Biochemist: Which surface of the target does this nanobody cover? The target is the ATP synthase epsilon chain from Planctomycetia: MSDLRCVVVTPEQTELDVTADSITVPLFDGEMGILKGHSPLVGRLGYGALNVKNASQTDSYFIEGGFVQVSENVVSVLTDKLVPLSDITAQAASDAMQAALAMPMSKPEDTVVRTKAVSRAQAMTRVAG

The starting nanobody is: QVQLQESGGGLVQAGGSLRLSCAASGTTSIIDLMGWYRQAPGKEREFVATILVTGYTNYADSVKGRFTISRDNAKNTVYLQMNSLKPEDTAVYYCAVANRKSVLPEGEFDYWGQGTQVTVSS

The two are predicted to dock like this:
Amino acid sequence: MSDLRCVVVTPEQTELDVTADSITVPLFDGEMGILKGHSPLVGRLGYGALNVKNASQTDSYFIEGGFVQVSENVVSVLTDKLVPLSDITAQAASDAMQAALAMPMSKPEDTVVRTKAVSRAQAMTRVAG
Amino acid sequence: QVQLQESGGGLVQAGGSLRLSCAASGTTSIIDLMGWYRQAPGKEREFVATILVTGYTNYADSVKGRFTISRDNAKNTVYLQMNSLKPEDTAVYYCAVANRKSVLPEGEFDYWGQGTQVTVSS
Repeated sequence: MSDLRCVVVTPEQTELDVTADSITVPLFDGEMGILKGHSPLVGRLGYGALNVKNASQTDSYFIEGGFVQVSENVVSVLTDKLVPLSDITAQAASDAMQAALAMPMSKPEDTVVRTKAVSRAQAMTRVAG
Repeated sequence: QVQLQESGGGLVQAGGSLRLSCAASGTTSIIDLMGWYRQAPGKEREFVATILVTGYTNYADSVKGRFTISRDNAKNTVYLQMNSLKPEDTAVYYCAVANRKSVLPEGEFDYWGQGTQVTVSS
């Protein structure tokens, strides 16, 4: 049985390719923990923390949507960017919320874009220290 | 917007093979996630296989080793090679696709095909 791997890919490059004891992903409808031997899974990611735990160390990143697959102990994440969680400050979260609330609401499609921006900002608030 | 056209279904004897295809049109973007699901009469739709734009694949345990998913990114087309078919594989097979930039995602997939019937006789 292979070690558990976490592979994160953005349009630009492979951002992460490491082994882990456990991985937590922010599915669009809740958090999910993944251990060695996990059954096949496909999921859509929401906004939140990707946690990659090795021994007593956890490396955490902010995820902004995308997809996850689990197959043969490989957790494959496809997302637009991978940001260390330490970069998500309370000020950054507040700035993101202010920008989201300033977005136009004149068309039906504007409402959807604004709602996603609010959701992102809410997730940033939750993960900021 | 995105339209999915499935093909390749039919009637086959147990032990036989079929190759399903699903072409996506209505977009110029390469699709992030493509997959196959199936639904037998009286049962819920079940996962068969998915493939990311990166090439990483995922299979249900019931089809692992017998089915192979692949994709042609230039054609936005996903394939399912089904070998060693069993009567239990009889179902309507649905193509499904999703992109990261979906405006209003309600689940794992944004668009679904109409389905193609696969019937495996004893």

Structural biologist: Mostly a face of beta strands, numbering sequentially along each chain. The target's V42, F67 and L78 form a hydrophobic patch, flanked by polar Q69 and R44, and CDR3 reaches on to helical V112 and K116. The structures and binding effects here are all computed estimates, untested by experiment.

Biochemist: In CDR1, the binder's L33 rests against the target's V42 and F67. Is L33->F predicted to bind more tightly than the parent sequence?

Structural biologist: No, predicted binding is far weaker, and the mutant finds no reliable placement on the target. Phenylalanine is still hydrophobic, but its broad, rigid ring probably doesn't fit where leucine does.

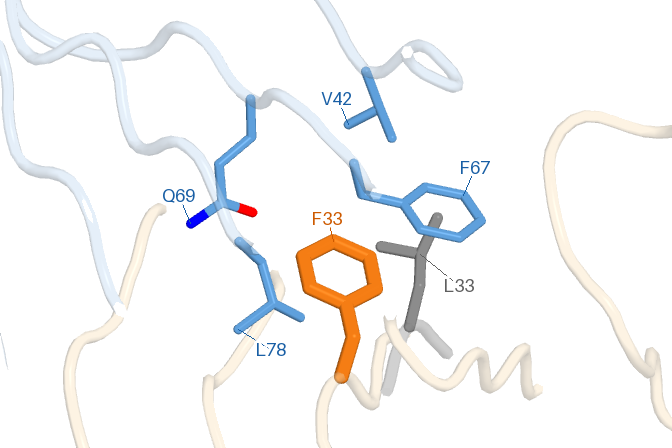
L33->F beside the target's V42, F67, Q69 and L78, with the old side chain gray, the new one orange and target residues blue. Dashes in these pictures mark polar contacts in a single prediction; only those that persist from model to model count as bonds in the text.

Biochemist: G107 in CDR3 hydrogen-bonds through its backbone to the target's R44. How would you characterise G107->M?

Structural biologist: Very unfavourable in the prediction, with no dependable model of the complex. Glycine permits close approach and unusual backbone angles, and methionine may deny the loop either.

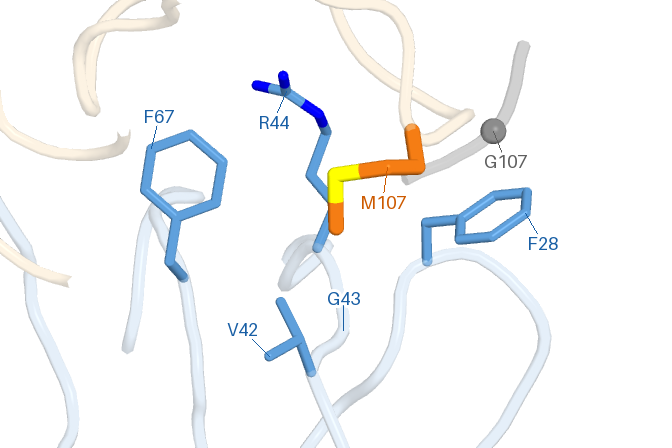
G107->M with the target's F28, V42, G43, R44 and F67.

Biochemist: The binder's N99 also makes a backbone hydrogen bond to R44. Would I regret ordering N99->Y?

Structural biologist: Probably, since modelled binding gets worse. The bond survives and the binder's K101 gains contact with the target's D80, but Y56 in CDR2 loses its hold on the target's V7, Q69 and S76. That might reflect a shift of the whole binder.

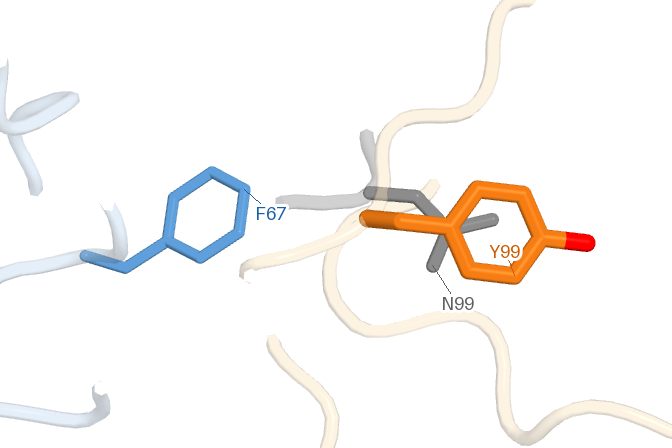
N99->Y near the target's F67.

Biochemist: With a small side chain at that same R44 contact, should N99->S count as a gain of binding?

Structural biologist: No, it is predicted to lose binding. The backbone bond again remains, while the binder's D61 slips off the target's P40, and its L104 off V112. Keeping that bond seems insufficient, though the side chain's role is unclear.

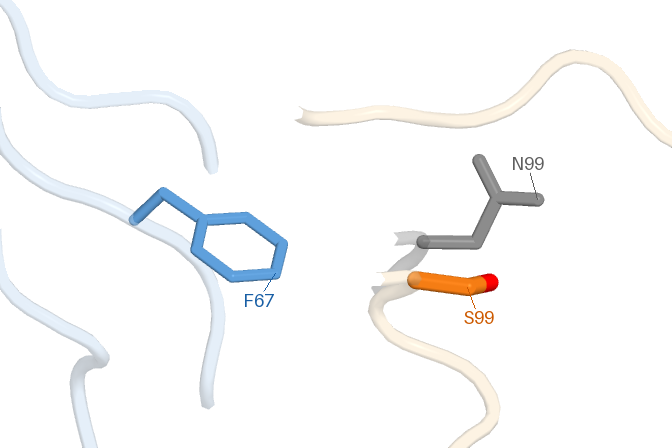
N99->S near the target's F67.

Biochemist: F109 in CDR3 only grazes the target's R44. Does F109->Y bind more tightly?

Structural biologist: No, it is expected to bind much more weakly, and its position on the target becomes uncertain. So faint a contact doesn't explain that. Perhaps the ring supports CDR3 from within, where a hydroxyl is unwelcome.

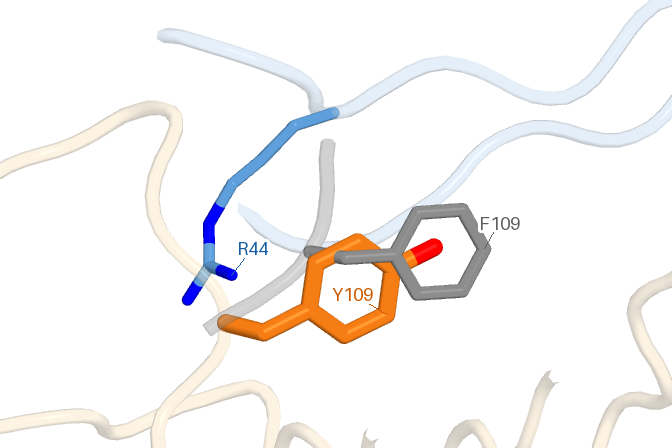
F109->Y near the target's R44.

Biochemist: Y56 in CDR2 lies against the target's V7, V74 and S76, with a backbone hydrogen bond to Q69. What is the effect of Y56->S?

Structural biologist: Favourable: predicted binding improves, and this mutant becomes the parent sequence. Serine keeps the backbone bond and gives up the ring's contacts. I infer that the ring contributes little, and that a small polar residue lets CDR2 settle more comfortably against the strands.

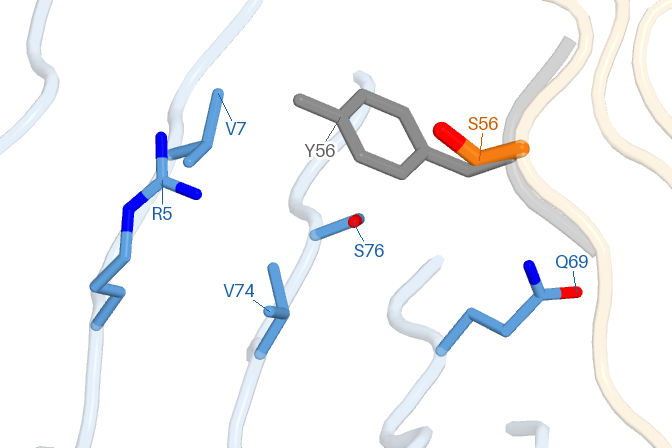
Y56->S with the target's R5, V7, Q69, V74 and S76.

Biochemist: The backbone of S102 in CDR3 bonds to the target's K116. Is S102->G an order I'd regret?

Structural biologist: Probably; binding is predicted to suffer on this parent. Glycine retains the bond, so the contacts offer no explanation.

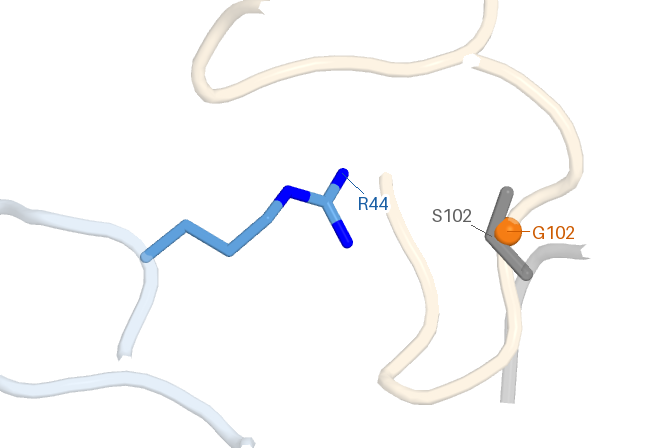
S102->G near the target's R44.

Biochemist: D32 in CDR1 sits against the target's hydrophobic F67 and L78. Is D32->V a gain-of-binding mutant?

Structural biologist: No, the predicted loss is large, and no trustworthy binding arrangement emerges. Hydrophobic neighbours don't guarantee that valine will suit. Its branching may crowd the site, or aspartate may help shape CDR1.

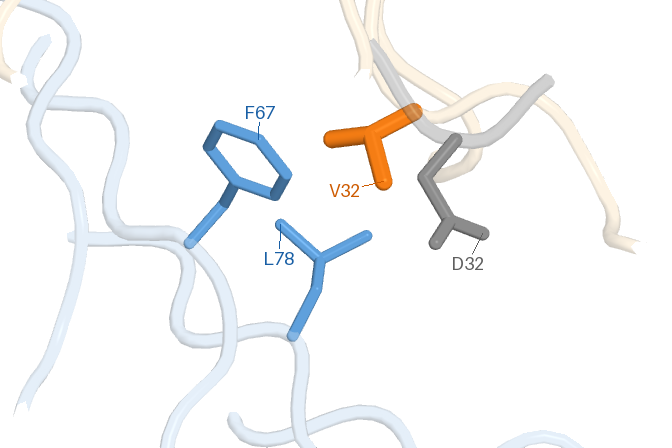
D32->V beside the target's F67 and L78.

Biochemist: R100 in CDR3 touches the target's F67, L78 and D80, hydrogen-bonds to the T79 backbone and forms a salt bridge with D80. Does R100->L bind more tightly than the parent sequence?

Structural biologist: Yes, it is predicted to, and the mutation is carried forward alongside S56. Leucine nestles against G66, F67, L78 and T79 without those polar bonds. The binder's F47 also meets the target's V42, though its E108 loses a backbone bond to R44. The site appears to value compact hydrophobic packing over a salt bridge, whose benefit is often offset by the cost of shedding water.

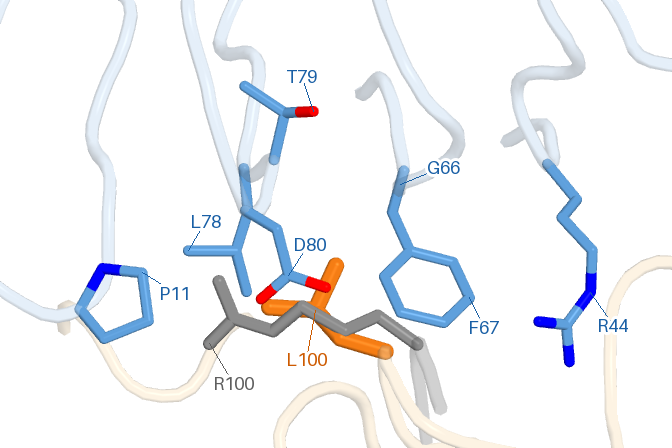
R100->L among the target's P11, R44, G66, F67, L78, T79 and D80.

Biochemist: Y59 in CDR2 just brushes the target's P40. How do you rate Y59->H?

Structural biologist: Favourably: computed binding improves, so H59 joins the parent sequence. Histidine makes equally little contact with P40. The binder's E108 regains its backbone bond to R44, while S56 loses a hydrogen bond to Q69 but keeps the one from its backbone. The benefit is presumably indirect.

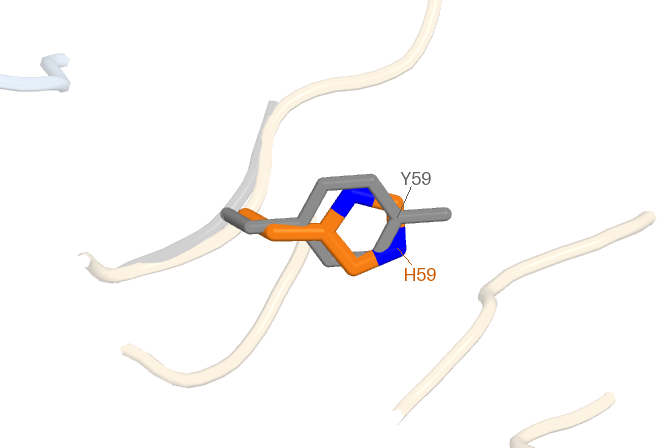
Y59->H, with no target residue close enough to be drawn.

Biochemist: I30 in CDR1 has no lasting contact with the target. Would I regret I30->P?

Structural biologist: Not really; predicted binding is about the same, and the parent sequence stays. Proline makes no steady contact either, although the binder's N99 loses its backbone bond to R44. Lying off the interface may make this position forgiving.

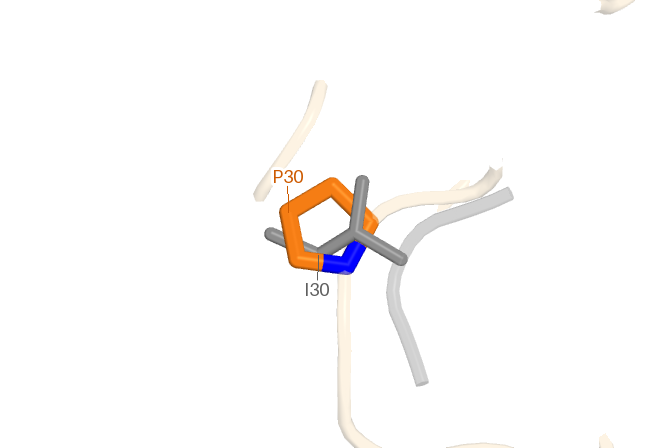
I30->P, with no target residue near enough to show.

Biochemist: In this parent, S102 still bonds through its backbone to the target's K116. Is S102->G a gain here?

Structural biologist: No, it is neutral in the prediction, so serine stays. Glycine only skims V112 and K116, but the binder's V103 takes up a backbone bond to K116 and L104 leans on that lysine. S56 regains a bond to Q69, and E108 loses its bond to R44. These exchanges may cancel out. The same mutation looks harmful on the earlier parent, so its effect may depend on context.

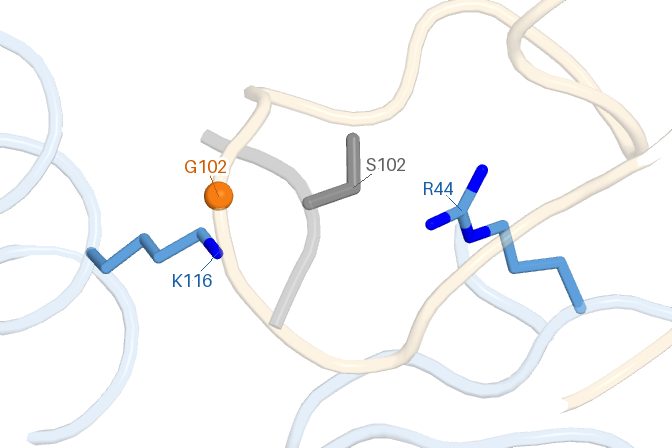
S102->G with the target's R44 and K116.

Biochemist: L52 in CDR2 contacts the target's Q69 and L78. Does L52->I tighten binding?

Structural biologist: No, modelled binding is weaker. Isoleucine keeps Q69 but loses L78. The binder's T54, P105 and E108 also lose packing against V9, R44 and G43 respectively, despite a new backbone bond from its L104 to K116 and contact between its E106 and F28. Branching nearer the backbone probably spoils the reach to the hydrophobic patch.

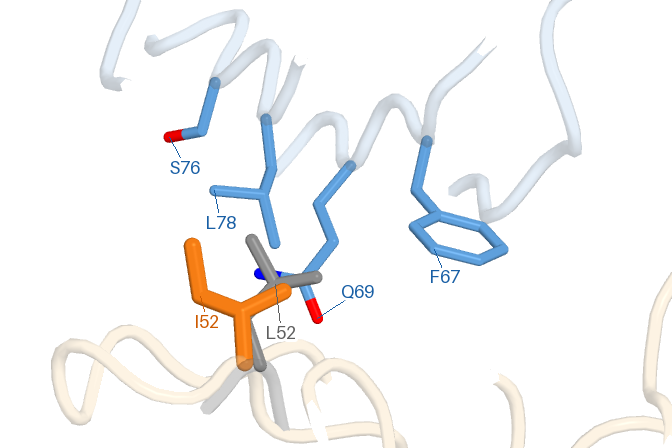
L52->I beside the target's F67, Q69, S76 and L78.

Biochemist: Back at S102 and its backbone bond to the target's K116, what is the effect of S102->D?

Structural biologist: Neutral: predicted binding hardly moves, and the mutation isn't kept. Aspartate only glances off R44 and K116, the bond to K116 goes, and the binder's E108 loses its backbone bond to R44. Nearby positive charges apparently aren't enough to produce a salt bridge.

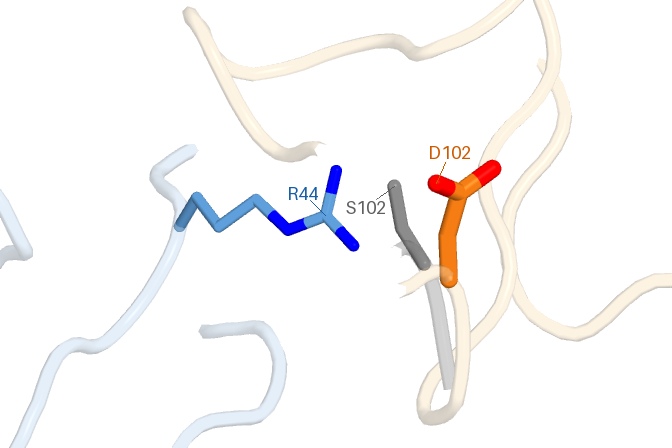
S102->D near the target's R44.

Biochemist: The binder's N99 still has its backbone bond to the target's R44. Would I regret N99->F?

Structural biologist: Not really; expected binding is essentially unchanged, and asparagine stays. The bond persists, as with tyrosine and serine. Those mutants come from a different parent, so I can't attribute the milder result to phenylalanine itself, but bulk is evidently not always a problem here.

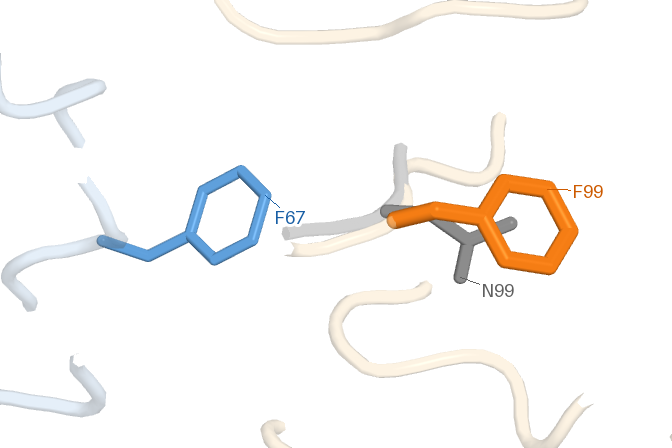
N99->F near the target's F67.

Biochemist: V103 in CDR3 rests on V112 in the target's helix. Should V103->P be considered a gain?

Structural biologist: No, the prediction is neutral, and valine stays. Proline touches V112 and K116 only lightly, which suggests that close packing at this position matters little.

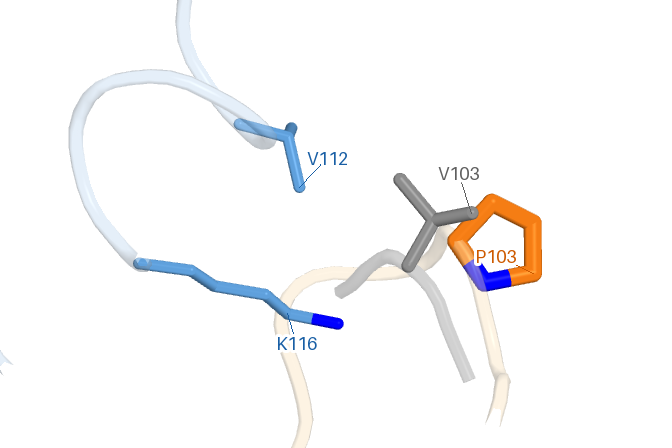
V103->P with the target's V112 and K116.

Biochemist: Which design comes out best overall?

Structural biologist: The one with Y56->S + R100->L + Y59->H. It is predicted to bind far better than the starting nanobody, with a confidently modelled interface. Its sequence is: QVQLQESGGGLVQAGGSLRLSCAASGTTSIIDLMGWYRQAPGKEREFVATILVTGSTNHADSVKGRFTISRDNAKNTVYLQMNSLKPEDTAVYYCAVANLKSVLPEGEFDYWGQGTQVTVSS

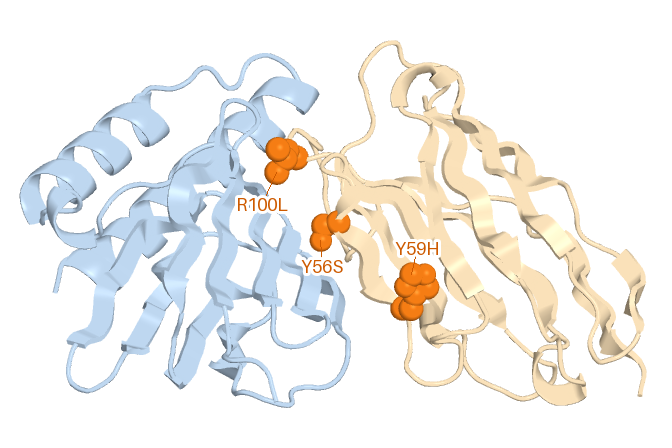
The final complex, with the target pale blue, the binder pale orange and the side chains that differ from the start as orange spheres.

Biochemist: So what does this target want from a binder?

Structural biologist: The predictions favour closely fitting aliphatic side chains on the target's V42, F67 and L78, supplied by leucines at binder positions 33, 52 and 100, with D32 retained beside them. With leucine at 100, the neighbouring K101 forms a salt bridge to the target's D80. In CDR2 they favour small, polar serine at 56 and histidine at 59, while T50 and the S56 backbone bond to the target's Q69. The target's R44 is held by the backbones of N99, G107 and E108 and by a salt bridge from D110.

They argue against a ring at binder position 33, valine at 32, isoleucine at 52, methionine in place of G107 and a hydroxyl on F109. Positions 30, 99, 102 and 103 tolerate some changes in the best design, but no mutation tried there improves predicted binding.